User: The target is a rhodanese domain-containing protein from flowering plants: MAGIIKPEDVVTVDVNVAKDLLASGSRYLDVRTAEEYNNGHVDNAVSVPYMFMTQQGRVKNPDFLPQVSLVCKREERLVVGCNIGGRAMKACVDLLNDGYQQVTRMGGGYTAWAESRQETNK

The starting minibinder is: SMLSREEQIRRALEVAEKHGLIEEYKYHILEIKYDSEGATDEEVERYFRNLIRAMENGEEFLA

The two are predicted to dock like this:
Amino acid sequence: MAGIIKPEDVVTVDVNVAKDLLASGSRYLDVRTAEEYNNGHVDNAVSVPYMFMTQQGRVKNPDFLPQVSLVCKREERLVVGCNIGGRAMKACVDLLNDGYQQVTRMGGGYTAWAESRQETNK
Amino acid sequence: SMLSREEQIRRALEVAEKHGLIEEYKYHILEIKYDSEGATDEEVERYFRNLIRAMENGEEFLA
Repeated sequence: MAGIIKPEDVVTVDVNVAKDLLASGSRYLDVRTAEEYNNGHVDNAVSVPYMFMTQQGRVKNPDFLPQVSLVCKREERLVVGCNIGGRAMKACVDLLNDGYQQVTRMGGGYTAWAESRQETNK
Repeated sequence: SMLSREEQIRRALEVAEKHGLIEEYKYHILEIKYDSEGATDEEVERYFRNLIRAMENGEEFLA
């Protein structure tokens, strides 16, 4: 399939809707770096970095799609998140163009998720 | 009025420098260079608002 999915085609939900989707059986795909993941992450997340951090900046993971295919099936419902939302948007576009069927971006990323948990857990 | 993304980075660096927090916060401030292309302006503004609040109030930044 040609790469016809654009950022405007990506469904974005806020943290509260993402919590509902995850509670209903959707899986969370964390596309932050491994270091970011290890510093704190959504429970039960699958970790596949979209980009690596280097001394010269971030570089796209050329194996992103192959690595996701090892741990997720294309029929699964996925909620995709990064820290802010930018990497997750790019990842969602790539996943949808690669035949993933039910891909949703969590708006605000882990920043918004962590803030929501702090307010709730206090 | 919403500042440009470059101006928000500059402001966050100034706040970090004022509080002696450059080494602790530089990764978080520069994150937007790499995570911004697909992010909405609201997402970027929320990120910087929370970051600056954490630096100014001595709060832990949890993202």

How does it sit?

Advisor: Its second helix sets Asp35 against the target's Ile84 to Arg87 stretch, while its third brings Glu43 to target Arg105, and Arg46, Asn50 and Arg53 to target Glu115. All structures and binding outcomes here are computed predictions, not measurements.

User: What does tyrosine in place of binder Val44 do?

Advisor: Val44 grazes target Ile84. Predicted affinity falls, and the variant has no reliable pose. The ring may be too bulky here.

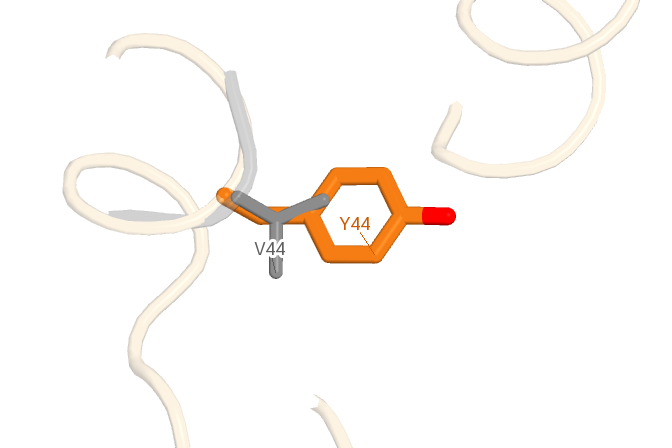
Tyrosine replaces Val44, with old side chains gray, new ones orange and target residues blue, though none is close enough to draw here. Throughout, dashed lines are the polar contacts of just the one model drawn; the description keeps to bonds found in a majority of the models.

User: And serine in place of Asp35, with glycine in place of Glu43?

Advisor: These acids form salt bridges with target Arg87 and Arg105 respectively, and both hydrogen-bond to target backbone. Predicted binding is reduced, and placement is uncertain. Losing either charge pair could be responsible.

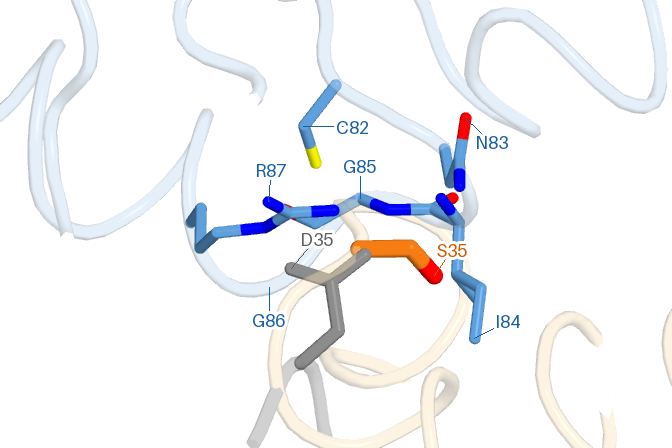
Serine replaces Asp35 beside target Cys82 through Arg87.

User: What about lysines in place of Glu43 and Arg53?

Advisor: Glu43 pairs with target Arg105, and Arg53 with target Glu115. The variant scores below the start, without a dependable pose. Reversing the charge beside Arg105 seems the likelier cause, though neither change is isolated.

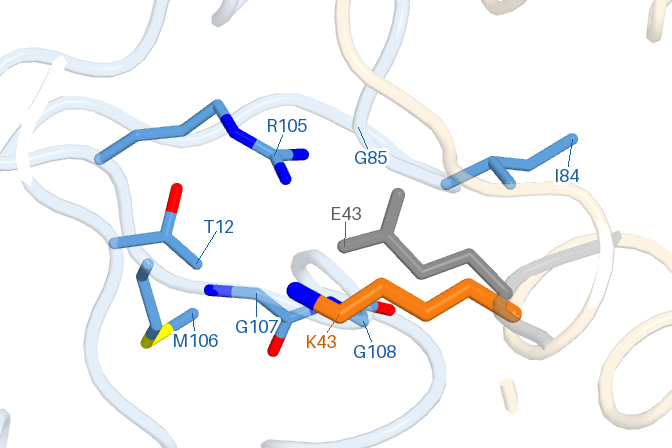
Lysine replaces Glu43 near target Arg105, Gly107 and Gly108.

User: Tyrosine in place of Glu31, with glutamine in place of Ile32?

Advisor: Glu31 forms a salt bridge with target Arg58, and Ile32 rests against target Ile84. Predicted affinity rises, making this variant the parent for further changes. Tyr31 lies against target Met53, while Gln32 brushes target Glu36, Asn83, Ile84 and Arg87. Binder Arg49 gains a salt bridge to target Glu115, and binder Arg46 takes over from Tyr47 against target Thr111. Glutamine may suit its largely polar surroundings, but the two effects cannot be separated.

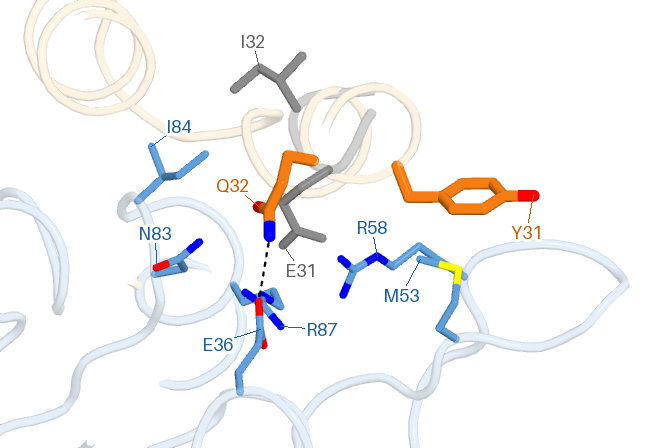
Tyrosine replaces Glu31 and glutamine replaces Ile32, near target Met53, Arg58 and Ile84.

User: Threonine in place of binder Ser36?

Advisor: Ser36 just reaches target Ile84. The predicted effect is negative, with no clear docking. Threonine's branched side chain may sit poorly in the helix.

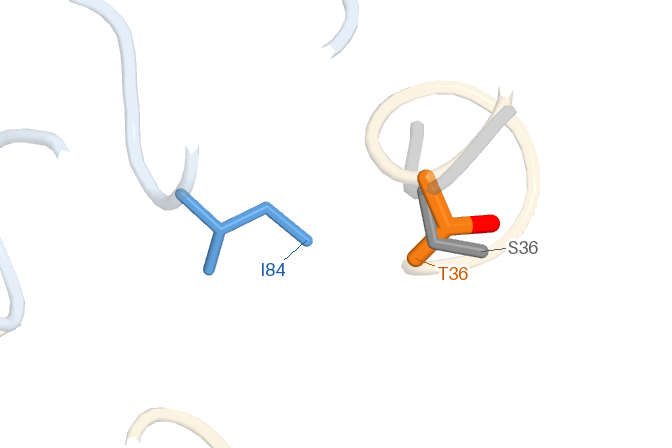
Threonine replaces Ser36 beside target Ile84.

User: How does aspartate in place of Glu43 fare?

Advisor: Glu43 links target Arg105 and the backbone of target Gly108. Predicted affinity is far lower, and the pose is unresolved. Aspartate keeps the charge but is one carbon shorter, so reach probably matters.

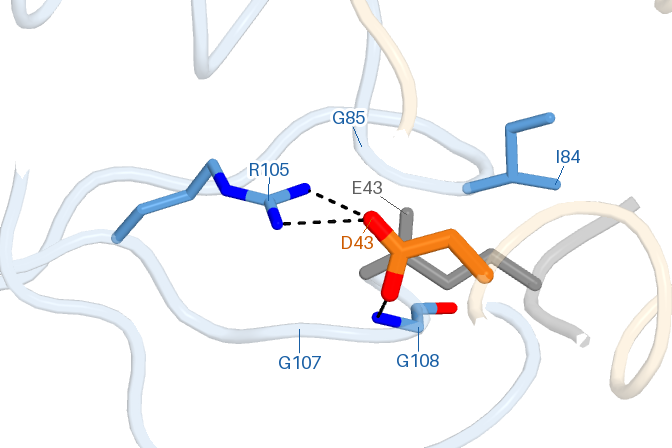
Aspartate replaces Glu43 near target Arg105 and Gly108.

User: Glycine in place of Ala39?

Advisor: This binder loop residue nestles against target Gly85. Predicted binding is greatly reduced, leaving no trustworthy placement. Removing the methyl group probably sacrifices a close fit and loosens the loop.

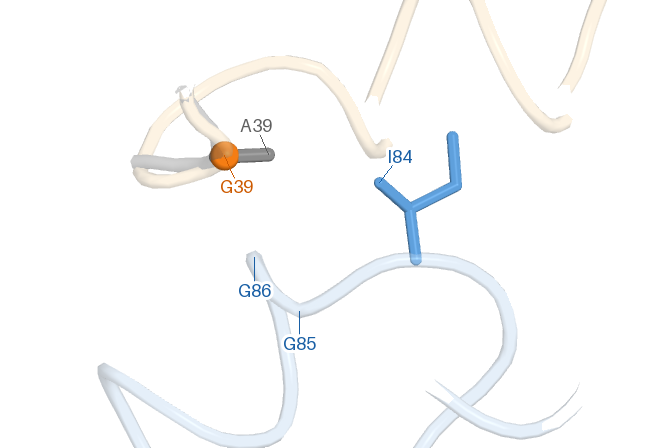
Glycine replaces Ala39 beside target Ile84, Gly85 and Gly86.

User: Leucine in place of Gln32, with isoleucine in place of Glu59?

Advisor: Gln32 skims the target around Asn83 and Arg87, while Glu59, in a loop, has no lasting partner. The variant scores below the parent and docks unreliably. Leucine may suit those polar neighbours less well, though either change could be the cause.

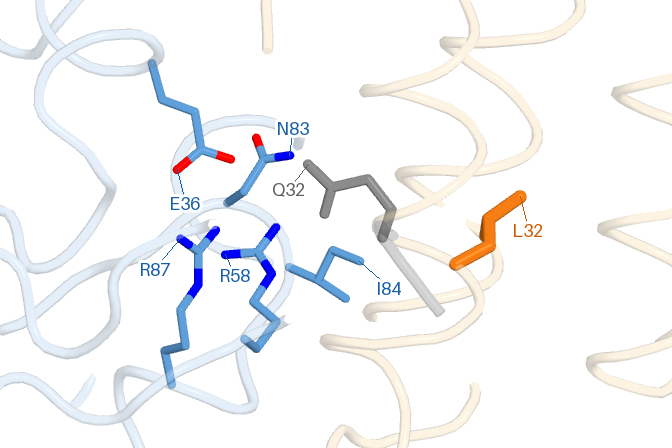
Leucine replaces Gln32 near target Glu36, Asn83, Ile84 and Arg87.

User: Leucine in place of Tyr31, with aspartate in place of Glu43?

Advisor: Tyr31 contacts target Met53, and Glu43 holds target Arg105 and Gly108. Predicted affinity is lower, with no settled pose. The shorter acid is harmful alone and could explain this, so leucine's role is unclear.

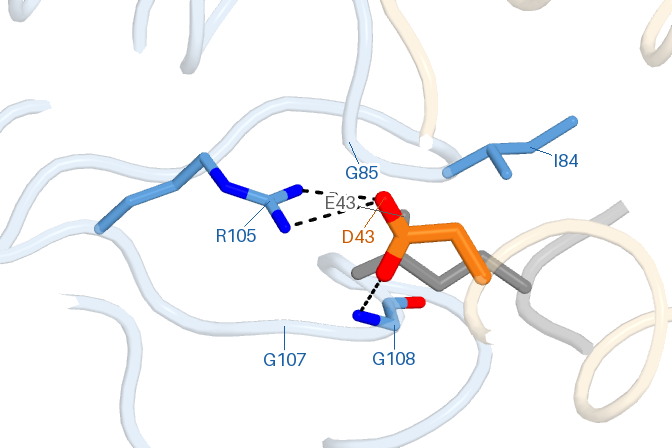
Aspartate replaces Glu43 near target Gly85, Arg105 and Gly108.

User: What happens with arginine in place of Asp35?

Advisor: In this parent, Asp35 pairs with target Arg58 and Arg87, although it also lies near the like-charged target Glu36. Predicted affinity falls sharply, and no convincing pose emerges. A long, positive side chain is probably repelled by the two arginines.

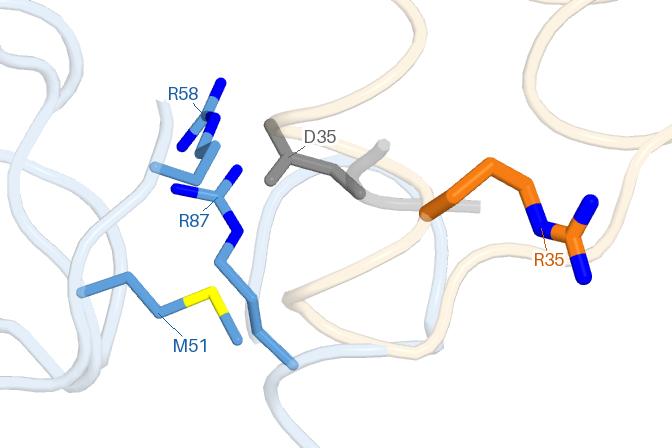
Arginine replaces Asp35 near target Met51, Arg58 and Arg87.

User: Glutamate in place of Gln32, with proline in place of Glu60?

Advisor: Gln32 makes only glancing contacts around target Ile84, and Glu60, in the binder's tail, makes no persistent ones. Predicted binding is greatly improved, and this becomes the parent. Glu32 only grazes Ile84, and Pro60 has no steady partner. The gains lie elsewhere: binder Tyr27 meets target Met53, and Asp35 adds contact with target Cys82 and a hydrogen bond to the Asn83 backbone. The acid may complement nearby target arginines, or proline may steady the tail, but neither can be credited alone.

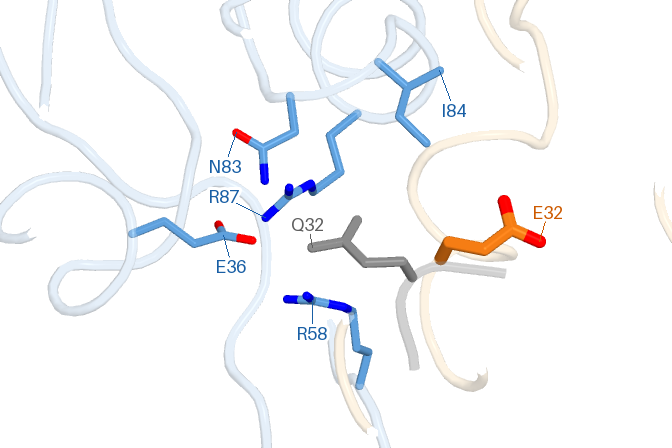
Glutamate replaces Gln32 near target Arg58, Ile84 and Arg87.

User: Proline in place of Tyr34?

Advisor: Tyr34 leans on target Met51 and Arg58 from the second helix. The predicted effect is strongly negative. Proline merely brushes target Lys90, and hydrogen bonds disappear between binder Asn50 and target Glu115, and between the tail and target Asn39. Besides removing the ring, proline probably distorts the helix.

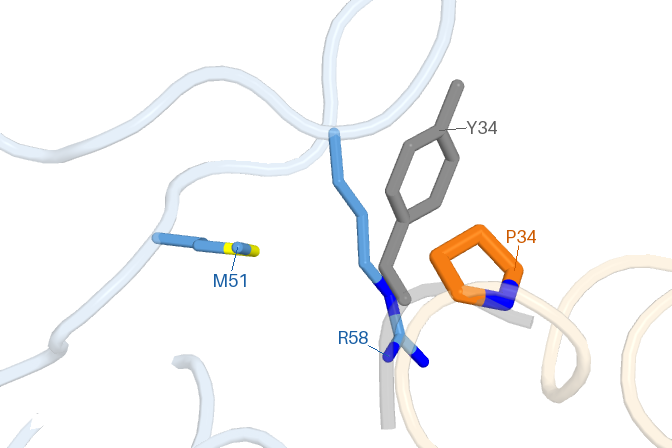
Proline replaces Tyr34 beside target Met51 and Arg58.

User: And aspartate in place of Glu43 in this parent?

Advisor: Glu43 still pairs with target Arg105 and lies along Gly107 and Gly108. The variant scores far below the parent, with uncertain placement. The longer acid again appears necessary.

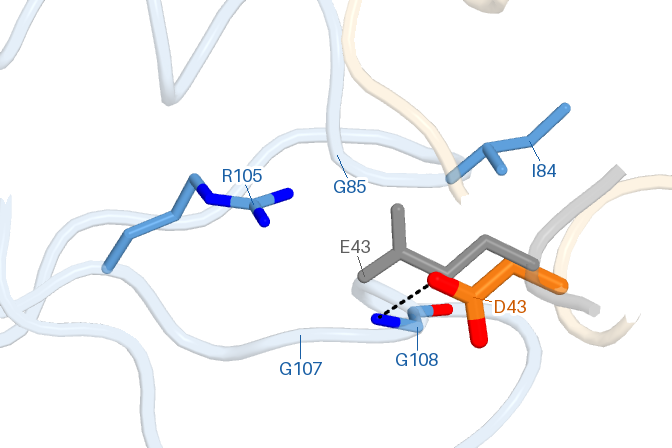
Aspartate replaces Glu43 beside target Arg105, Gly107 and Gly108.

User: What about combining proline in place of Tyr34 with aspartate in place of Glu43?

Advisor: Tyr34 meets target Met51 and Arg58, and Glu43 meets target Arg105. Predicted affinity is much lower, with no reliable pose. Each change is damaging alone, and neither seems to offset the other.

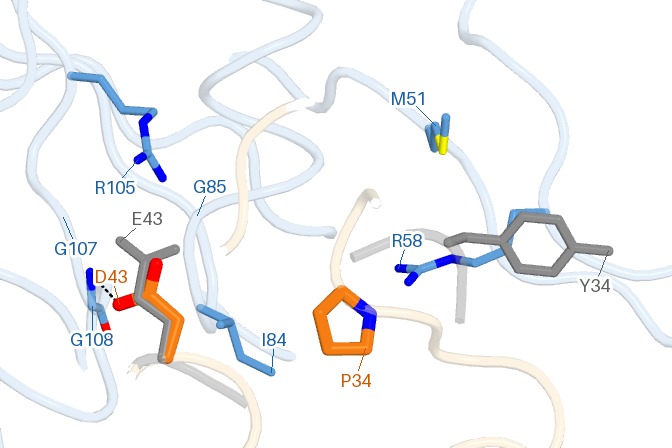
Proline replaces Tyr34 and aspartate replaces Glu43, near target Met51, Arg58 and Arg105.

User: Lysine in place of Glu17?

Advisor: Glu17 sits on the binder's first helix, without a consistent target contact. Predicted affinity falls steeply. Lysine has no partner either, yet backbone hydrogen bonds are lost between binder Glu37 and target Lys90, and between the tail and target Asn39. Local contacts do not explain this; the charge reversal might disturb the binder's own fold.

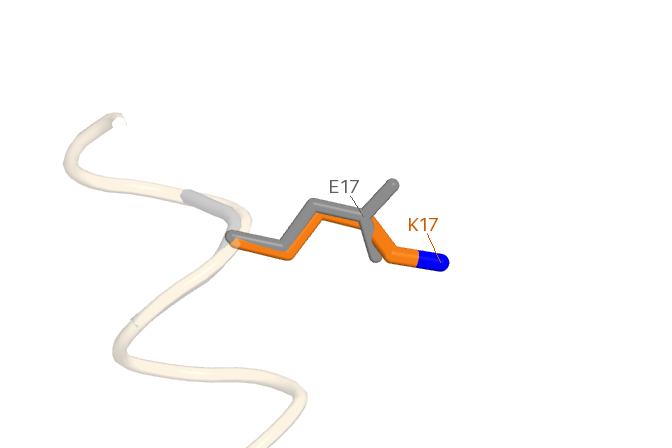
Lysine replaces Glu17, with no target residue near enough to draw.

User: Alanine in place of Asn50, with proline in place of Leu62?

Advisor: Asn50 hydrogen-bonds to target Glu115. Leu62 makes a backbone hydrogen bond with target Asn39 and rests against Asn83, Tyr110 and Thr111. Predicted binding is reduced. Ala50 scarcely reaches Glu115, Pro62 shifts to target Ala114 and Glu115, and binder Arg49 loses its salt bridge. New tail contacts with Tyr110 and Thr111 apparently cannot offset the lost polar bonds, though either change may be responsible.

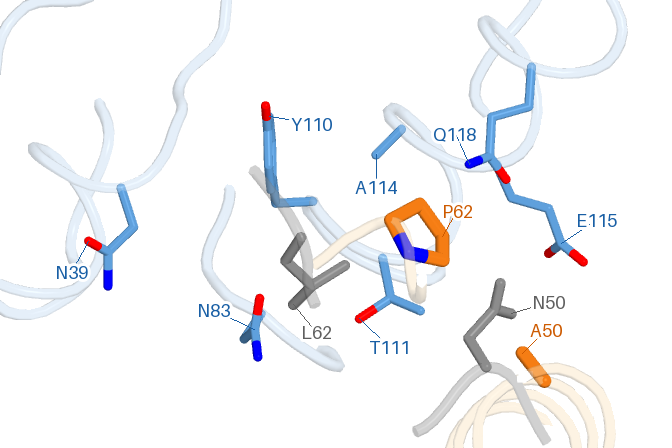
Alanine replaces Asn50 and proline replaces Leu62, near target Asn39, Tyr110, Thr111 and Glu115.

User: Glutamate in place of Tyr31?

Advisor: Tyr31 lies against target Met53. Predicted affinity is higher, and the change is kept. Glutamate retains that contact, while binder Ala63 gains a backbone hydrogen bond with target Tyr110. The ring seems dispensable, and negative charge near target Arg58 may help. This suggests that the earlier paired gain owes more to the change at position 32.

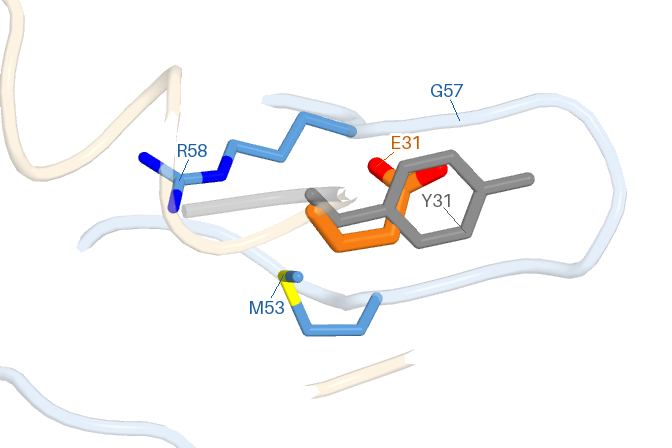
Glutamate replaces Tyr31 near target Met53, Gly57 and Arg58.

User: Which design comes out best overall?

Advisor: The variant just described: SMLSREEQIRRALEVAEKHGLIEEYKYHILEEKYDSEGATDEEVERYFRNLIRAMENGEPFLA

Its predicted affinity is far above the start's, and its modelled pose is confident. With position 31 restored, it differs only by glutamate in place of Ile32 and proline in place of Glu60.

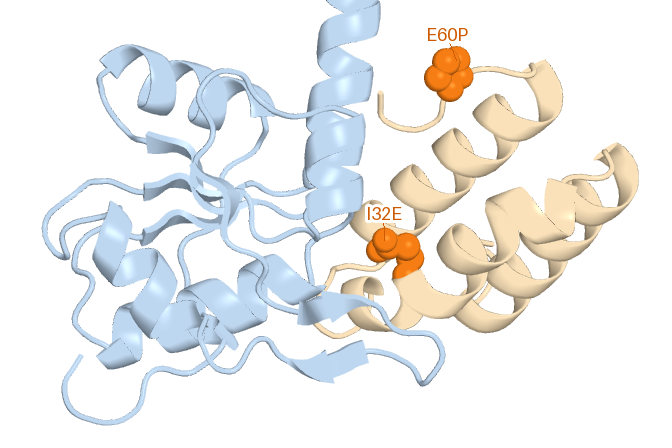
The final complex shows the target in pale blue and the binder in pale orange, with side chains differing from the start as orange spheres.

User: What does this target want from a binder?

Advisor: The predictions favor two acidic anchors: binder Asp35, engaging target Arg87 and the neighbouring backbone, and Glu43, long enough to reach both target Arg105 and Gly108. Around them, they favor Tyr34's ring against target Arg58, Ala39's methyl against target Gly85, and small residues at binder positions 36 and 44.

The preferred interface also surrounds target Glu115 with binder Arg46, Arg49 and Asn50, and lays the tail, including hydrophobic Leu62, along target Asn39 and Tyr110. Glutamate is favored at binder position 31, as is Glu32 together with Pro60.

The predictions argue against shortening Glu43, removing or reversing either anchor's charge, or placing proline at position 34. They also disfavor lysine at position 17, even though it lies away from the interface.